The starting design is an 89-residue helical minibinder directed at the transcriptional activator protein LasR. Every structure here is a prediction, and all statements about binding are drawn from those models, with nothing measured.

Target sequence: MNAVTPPKDAPGNDHPIYLTPRERQVLLWCAYGKTSWEIGQILGCKEVTVNFHVGNILSKFAVSTRVMAVIKAIRYGMLQDQ

Starting design: PEYFSDEEIDKLEKEHIDILEKAYAIVKDVYKKTNLDKEELLKAVNKAAEEKGLKKGMSKEEEKIFDMAIETFVKNIDDDVYYEELANQ

This is the structural model for those sequences.
Amino acid sequence: MNAVTPPKDAPGNDHPIYLTPRERQVLLWCAYGKTSWEIGQILGCKEVTVNFHVGNILSKFAVSTRVMAVIKAIRYGMLQDQ
Amino acid sequence: PEYFSDEEIDKLEKEHIDILEKAYAIVKDVYKKTNLDKEELLKAVNKAAEEKGLKKGMSKEEEKIFDMAIETFVKNIDDDVYYEELANQ
């Protein structure tokens, strides 16, 4: 179980972006190439609900596509388990 | 706050799924039929929603949710919508 990354100013200087537990799950499945509908099936929610989480993710990463959010998350080490 | 929490999003699904699905449907429809950037897409979606009367009968709160949902879905729309039919089989 991955710990939720703390907000800005965390002591470890891990990365600048905080994702909620659900946002992290959504982004992980985006990295596996799943559509919003497929992610909804995996997580037990509606496709439109997944799209709300994606909207938060795009805004937090300041990007316009989920692919770019995945790329940034990989560069920041946010998709690795510890 | 600028972001809906996980709990707030779950509540939106539970209480307003029909409104959210109407909003997503019109965003997908306009996106598939046009090649507009996101700013122009938002204008086109809002125009299409008005022309189709999609807010007819909604309360003031429901209209706010519909408008917010459109903005959210336009912001995150991508090519996944073209392939959803295969994923839904």
């Amino acid at each position: 179980m991955n710990a939720v990354t703390p907000p800005k100013d965390a002591p470890g200087n891990d990365h600048p972006i905080y994702l909620t537990p659900r946002e992290r799950q959504v982004l992980l499945w985006c990295a596996y190439g799943k559509t919003s509908w497929e992610i909804g099936q995996i997580l037990g929610c509606k496709e439109v609900t997944v799209n709300f989480h994606v909207g938060n993710i795009l805004s937090k990463f300041a990007v316009s596509t989920r692919v770019m959010a995945v790329i940034k998350a990989i560069r920041y080490g946010m998709l690795q388990d510890q | 706050p600028e972001y809906f929490s996980d709990e707030e999003i779950d509540k939106l699904e539970k209480e307003h799924i029909d409104i959210l699905e109407k909003a997503y449907a019109i965003v997908k429809d306009v996106y598939k039929k046009t090649n507009l950037d996101k700013e122009e897409l938002l204008k086109a979606v809002n125009k299409a929603a008005e022309e189709k009367g999609l807010k007819k009968g909604m309360s003031k709160e429901e209209e706010k949710i519909f408008d917010m949902a459109i903005e959210t879905f336009v912001k995150n729309i991508d090519d996944d919508v073209y392939y959803e039919e295969l994923a839904n089989q």

The binder's first, second and fourth helices gather around target F52, which touches binder I9, L12, L20, M68, T72 and F73. On helix 1, binder D6 hydrogen-bonds to target T20 and the R22 backbone, while binder E13 does so to target T49 and the K46 backbone. Helix 2 covers target V48, and helix 4 extends to a salt bridge between binder D80 and target R66. Each step is compared with the parent sequence, the best one found up to that point.

## Step 1: D80Y

With D80Y, the modelled interaction gets much weaker. Binder D80, on helix 4, pairs with the positive charge of target R66, whereas the tyrosine variant cannot be placed reliably on the target. Tyrosine both removes the charge and adds a large ring, and this step cannot separate the two effects.

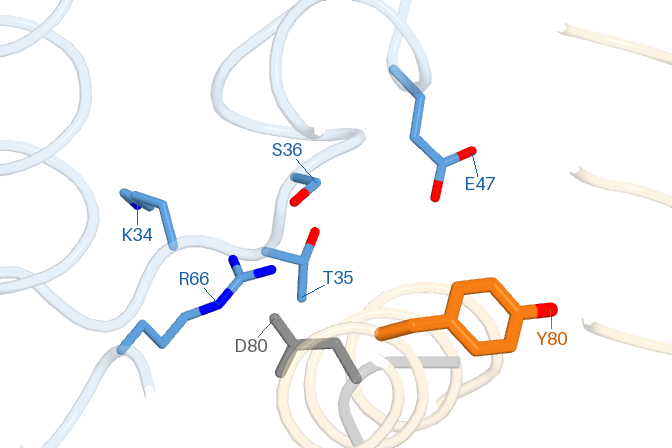
D80Y overlaid on the parent's pose, with the old side chain gray, the new one orange and target K34, T35, S36, E47 and R66 blue. In every panel, a dashed line is a polar contact in that particular model; some don't hold up in repeat predictions, and the text doesn't count them.

## Step 2: E13D and F73M

Combining E13D and F73M greatly weakens the modelled interaction, and the binder's position becomes uncertain. In the parent, binder E13 lies against target C45, K46 and T49, and F73 on helix 4 covers target V48, N51 and F52. Aspartate may be too short for the glutamate's hydrogen bonds, and methionine lacks a flat aromatic face. Either could be responsible.

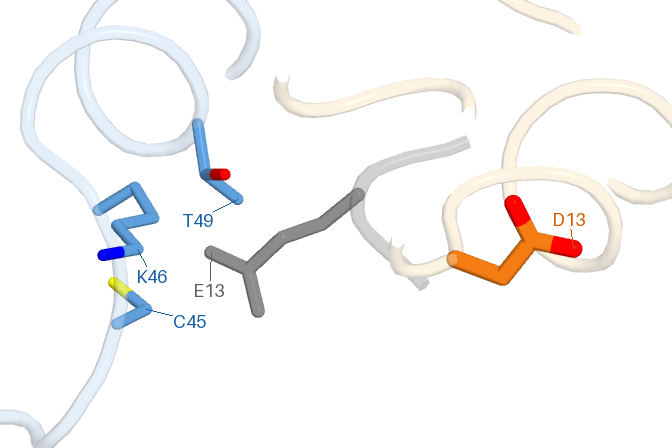
E13D overlaid on the parent's pose, beside target C45, K46 and T49.

## Step 3: E13Q

E13Q leaves the modelled interaction far weaker, with no dependable placement of the binder. Glutamine has nearly the shape of glutamate, but it is neutral and swaps one hydrogen-bond acceptor for a donor. This suggests that target T49 and the K46 backbone favor a charged carboxylate as their partner.

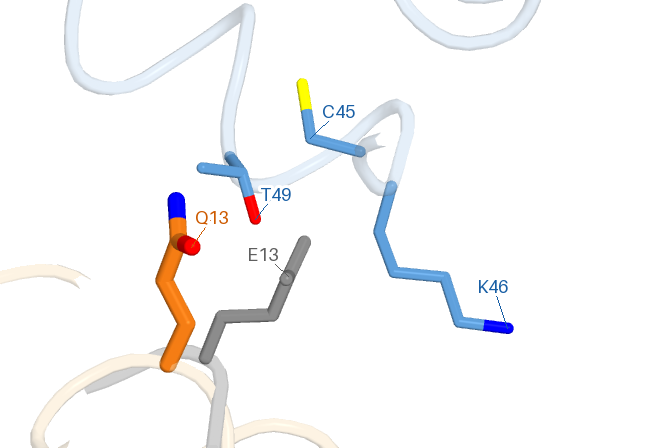
E13Q overlaid on the parent's pose, near target C45, K46 and T49.

## Step 4: E13Y and F73Y

Under E13Y and F73Y, the modelled interaction weakens sharply and no clear binding arrangement emerges. Binder position 13 trades its carboxylate for a bulky ring, while position 73 gains a hydroxyl near the largely nonpolar surface of target V48 and F52. Given step 3, the first mutation could suffice, so little can be concluded about the second.

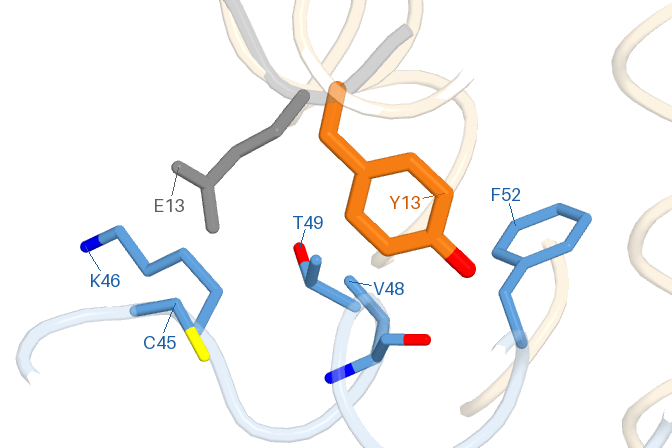
E13Y overlaid on the parent's pose, with target C45, K46, V48, T49 and F52.

## Step 5: A69E and D80H

The pair A69E and D80H makes the modelled interaction much weaker, and the complex is no longer predicted with confidence. Binder A69, on helix 4, only grazes target F52, and glutamate would bring a charge toward that hydrophobic ring. Histidine at binder position 80 cannot reproduce the salt bridge to target R66. Their separate costs are unknown.

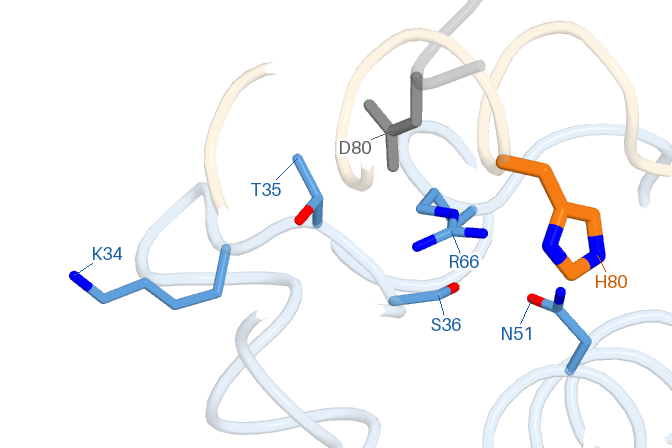
D80H overlaid on the parent's pose, among target K34, T35, S36, N51 and R66.

## Step 6: D6N

The modelled interaction is far weaker with D6N. Binder D6 hydrogen-bonds to target T20 and the R22 backbone, but the asparagine variant finds no well-defined position. Backbone NH groups near the start of a helix, where target R22 lies, commonly favor a negative partner, which may explain why an amide of similar size cannot substitute.

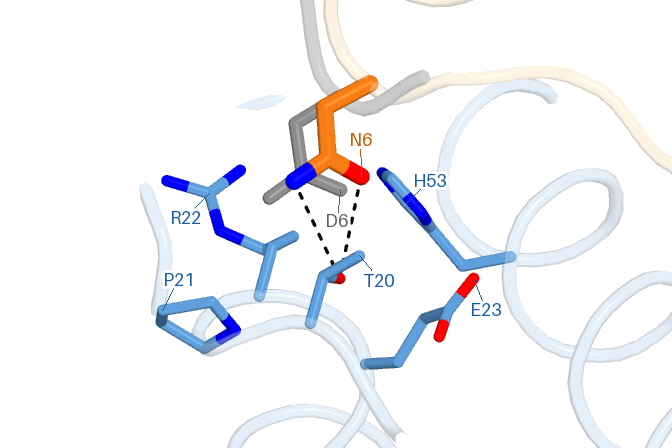
D6N beside target T20, P21, R22, E23 and H53.

## Step 7: I17G

With I17G, the modelled interaction gets stronger. Binder I17, in the loop between helices 1 and 2, rests against target K46, whereas glycine makes no lasting target contact. Elsewhere, binder Y3 gains a hydrogen bond to target S59. Glycine may let the loop turn more easily and the helices settle, although the contacts do not establish this. I17G is carried into the parent sequence.

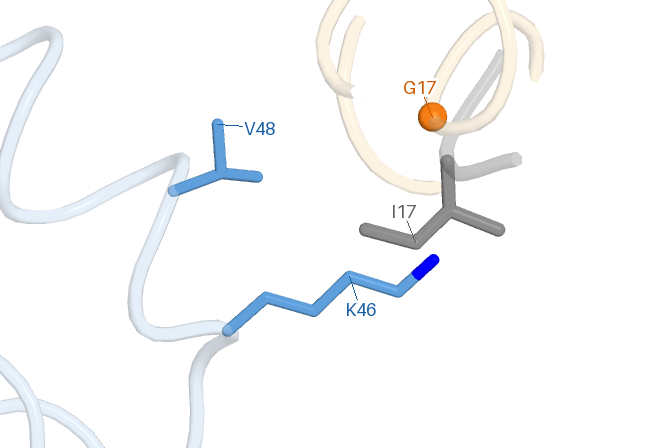
I17G near target K46 and V48.

## Step 8: D6L

D6L weakens the modelled interaction by a wide margin. Leucine still touches target R22 but loses both of the aspartate's hydrogen bonds, and the binder moves on the target. The bond from binder Y3 to target S59 disappears, as do the contacts of binder T72 with target G55 and binder F73 with target N51. D6 therefore appears to help position the whole interface.

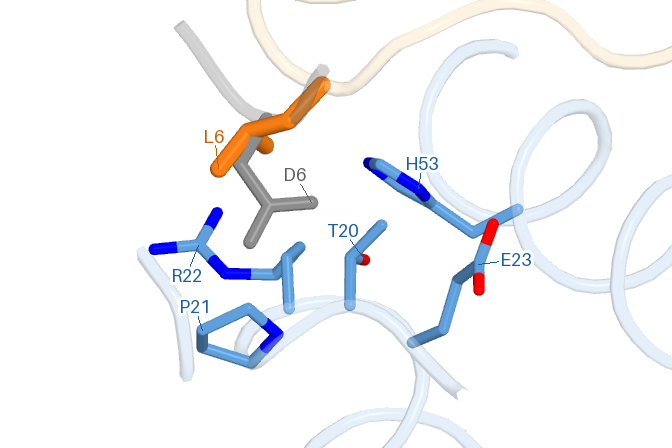
D6L with target T20, P21, R22, E23 and H53.

## Step 9: L20P and A69V

Together, L20P and A69V give a much weaker modelled interaction. Binder L20, on helix 2, spans target V48 and F52, while proline reaches only V48 and may distort the helix. Valine at position 69 makes fuller contact with target F52 than alanine does. Elsewhere, binder F4 gains a backbone hydrogen bond to target N56, but binder D6 leaves target R22 and approaches the like-charged E23. Proline is the likelier cause, though it is not tested alone.

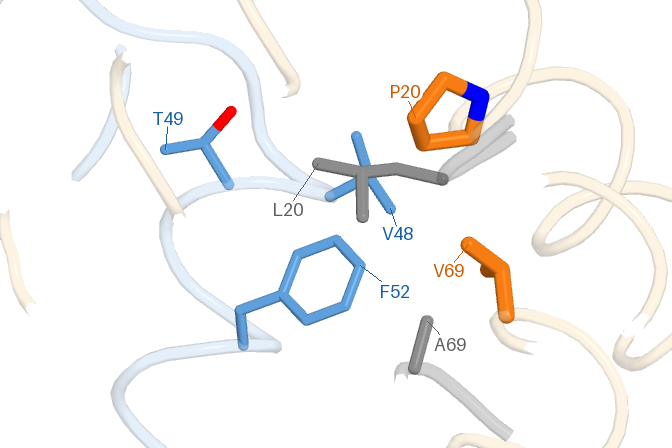
L20P and A69V around target V48, T49 and F52.

## Step 10: N76T

After N76T, the modelled interaction is essentially unchanged. Binder N76, on helix 4, hydrogen-bonds to the target N51 backbone and touches V54 and G55. The shorter threonine merely brushes these residues and L58, and binder L20 loses contact with target F52. These contacts seem dispensable in this background, but there is no gain and the parent keeps N76.

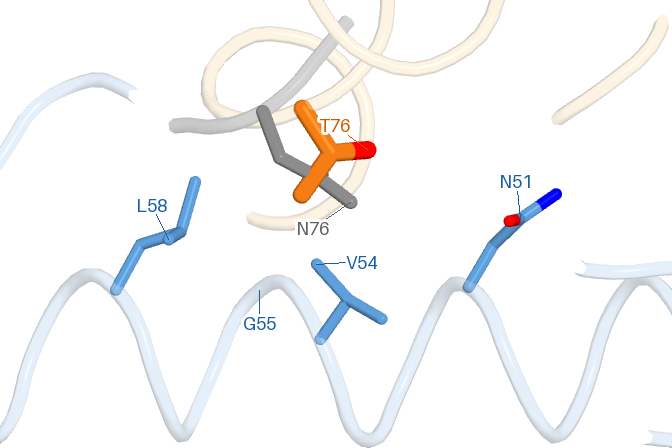
N76T facing target N51, V54, G55 and L58.

## Step 11: Y24D and T72V

The modelled interaction gets weaker with Y24D and T72V. On binder helix 2, aspartate retains the tyrosine's contact with target V48 but no longer touches or hydrogen-bonds to N51. On helix 4, valine meets target F52 and G55 just as threonine does. Binder Y3 also loses its bond to target S59, and binder N76 its contact with target V54. The larger local change points to Y24D, without excluding a role for T72V.

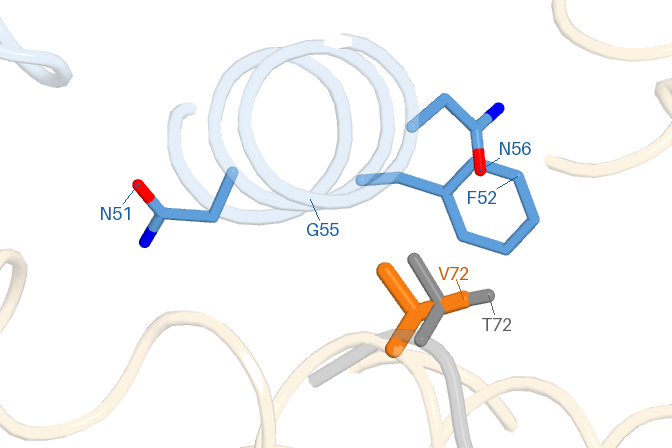
T72V beside target N51, F52, G55 and N56.

## Step 12: A69I and D80L

With A69I and D80L, the modelled interaction gets much stronger. Isoleucine sits against target F52, which alanine scarcely reaches. In the current parent, binder D80 touches target N51 without its original salt bridge, and leucine contacts both N51 and V54. Binder L20 also reaches target T49, and binder N76 hydrogen-bonds to target S59 and the G55 backbone. These gains come as binder Y3 loses its bond to target S59 and binder Y24 leaves target N51.

Better coverage of nonpolar surface plausibly explains the improvement, but neither mutation can be credited alone. Both join the parent sequence.

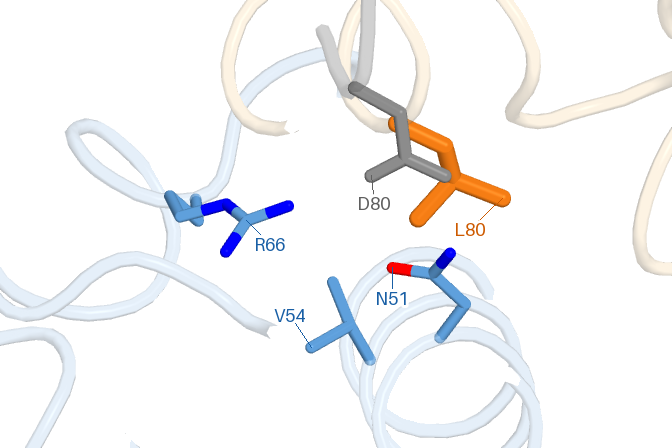
D80L near target N51, V54 and R66.

## Step 13: E13Q and F73A

Introducing E13Q and F73A makes the modelled interaction far weaker and leaves the binder's placement unresolved. Glutamine again removes the charge facing target K46 and T49, while alanine strips away the ring that meets target N51 and F52. Since E13Q alone has a similar effect in step 3, the cost of F73A remains unclear.

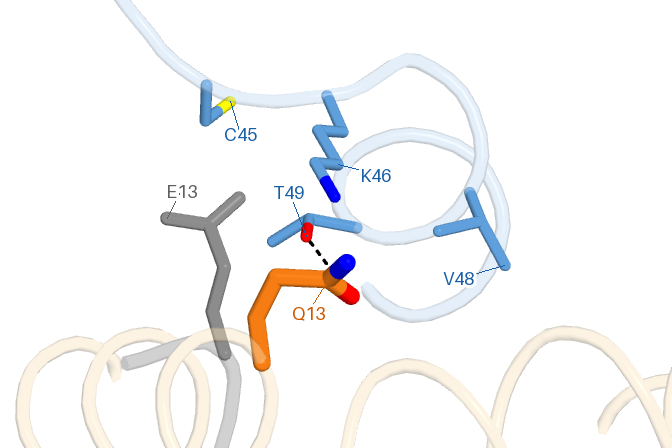
E13Q with target C45, K46, V48 and T49.

## Step 14: D79Q

D79Q produces a large drop in the strength of the modelled interaction. In this parent, binder D79 on helix 4 forms a salt bridge with target R66 and a hydrogen bond to its backbone. Glutamine keeps the contacts with target L58 and T65 but loses R66. Across the interface, binder E13 also lets go of target C45 and K46, suggesting that the D79 carboxylate helps hold the whole binder in place.

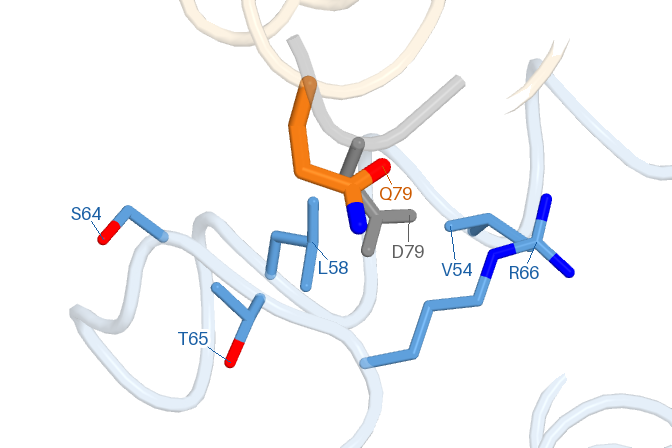
D79Q among target V54, L58, S64, T65 and R66.

## Step 15: D6P

A much weaker modelled interaction follows D6P, and the binder has no reliable docking position. The proline side chain cannot accept the hydrogen bonds that aspartate receives from target T20 and the R22 backbone. As with asparagine and leucine, loss of the carboxylate is a plausible cause.

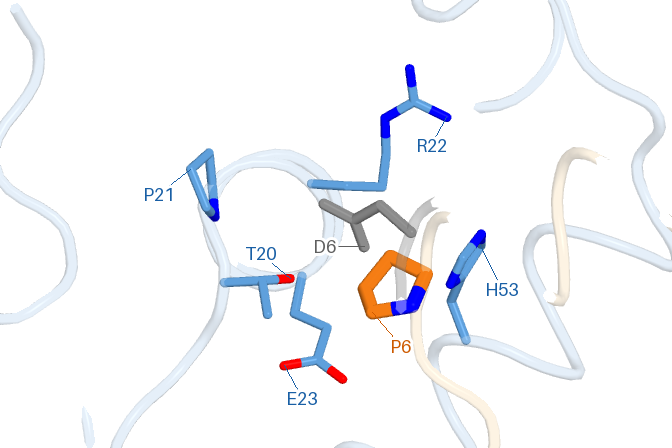
D6P next to target T20, P21, R22, E23 and H53.

## Step 16: I69Y

The modelled interaction weakens greatly with I69Y. Tyrosine touches target F52 as isoleucine does, and binder N76 loses its hydrogen bond to target S59. That small difference hardly explains so large an effect. The bigger, hydroxyl-bearing ring may fit poorly among the binder side chains surrounding target F52.

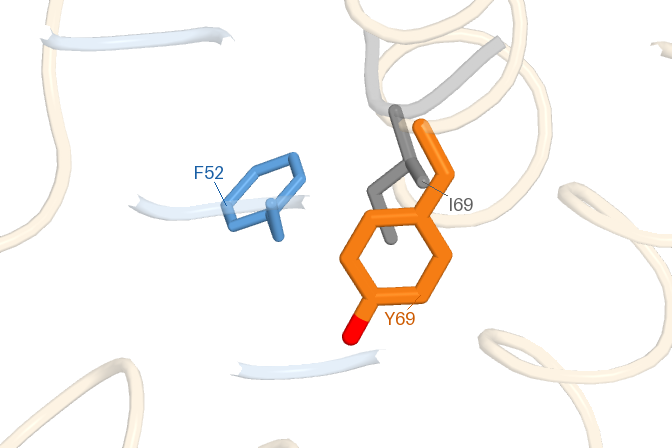
I69Y against target F52.

## Step 17: L80F and Y83L

L80F and Y83L, taken together, leave the modelled interaction much weaker. Phenylalanine keeps no stable contact where binder L80 meets target N51 and V54. Further along helix 4, leucine at position 83 still touches target R66. Binder Y24 regains its hydrogen bond to target N51, while binder A87 loses contact with target T35. A poor fit for rings at position 80 would agree with steps 1 and 5, but Y83L may contribute.

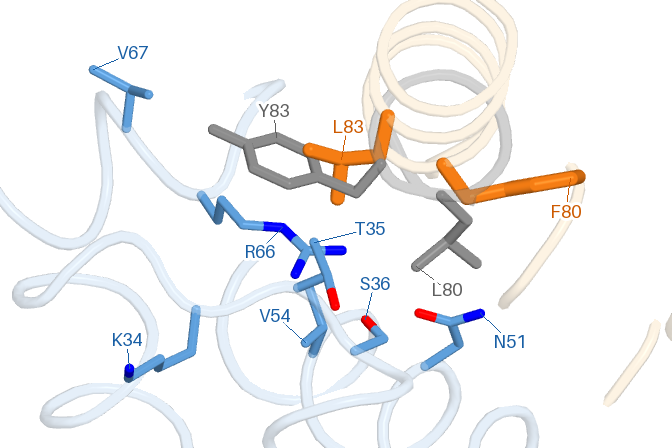
L80F and Y83L with target K34, T35, S36, N51, V54, R66 and V67.

## Step 18: L20H and F73V

When L20H and F73V are combined, the modelled interaction becomes far weaker and the predicted arrangement is unreliable. Histidine puts a polar ring where binder L20 covers target V48, T49 and F52. Valine offers much less surface than binder F73 to target N51 and F52. Both probably erode the hydrophobic center, in unknown proportions.

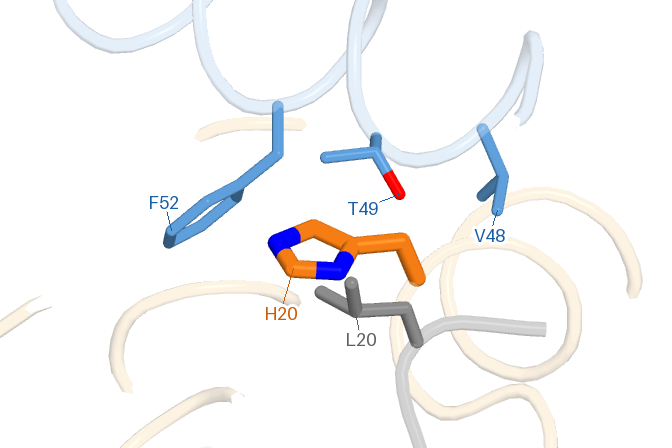
L20H overlaid on the parent's pose, near target V48, T49 and F52.

## The final design and what LasR favors

The best design overall carries I17G, A69I and D80L. Its modelled interaction is much stronger than that of the starting design, and its interface is predicted with confidence.

Final design: PEYFSDEEIDKLEKEHGDILEKAYAIVKDVYKKTNLDKEELLKAVNKAAEEKGLKKGMSKEEEKIFDMIIETFVKNIDDLVYYEELANQ

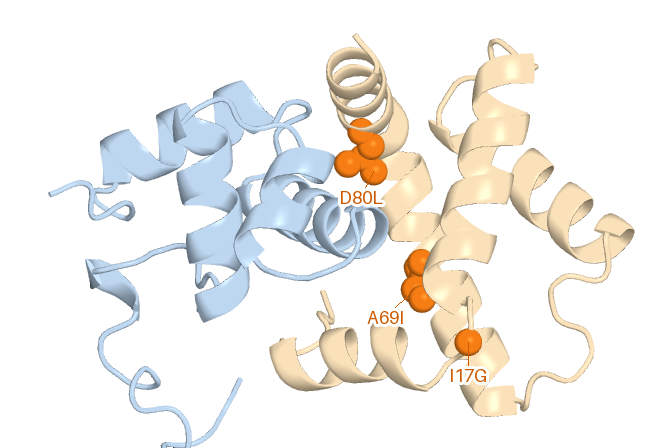
The final complex, with the target pale blue, the binder pale orange and the side chains that differ from the start as orange spheres.

The predictions favor a hydrophobic center flanked by three carboxylates. Binder D6 engages target T20 and R22, binder E13 engages target K46 and T49, and binder D79 engages target R66. Each accepts a hydrogen bond from the target backbone, and replacing any one with a neutral amide greatly weakens predicted binding. These acids are best retained.

At the center, target F52 is surrounded by binder F4, I9, L20, I69, T72 and F73. The models favor branched aliphatic side chains at binder positions 69 and 80, with isoleucine against target F52 and leucine against target N51 and V54, though their benefit is seen only jointly. Tyrosine at 69 and rings at 80 appear only in designs predicted to be much weaker. Keeping binder L20, Y24 and F73 is also prudent, although they are changed only alongside other mutations.

Away from the center, the predictions favor glycine over isoleucine at binder loop position 17, even at the cost of a contact. Position 76 tolerates threonine in the earlier background, but N76 makes different hydrogen bonds in the final design. Overall, the models favor close nonpolar coverage of target F52 and its neighbors, avoiding oversized rings and any mutation that neutralizes the three acidic anchors.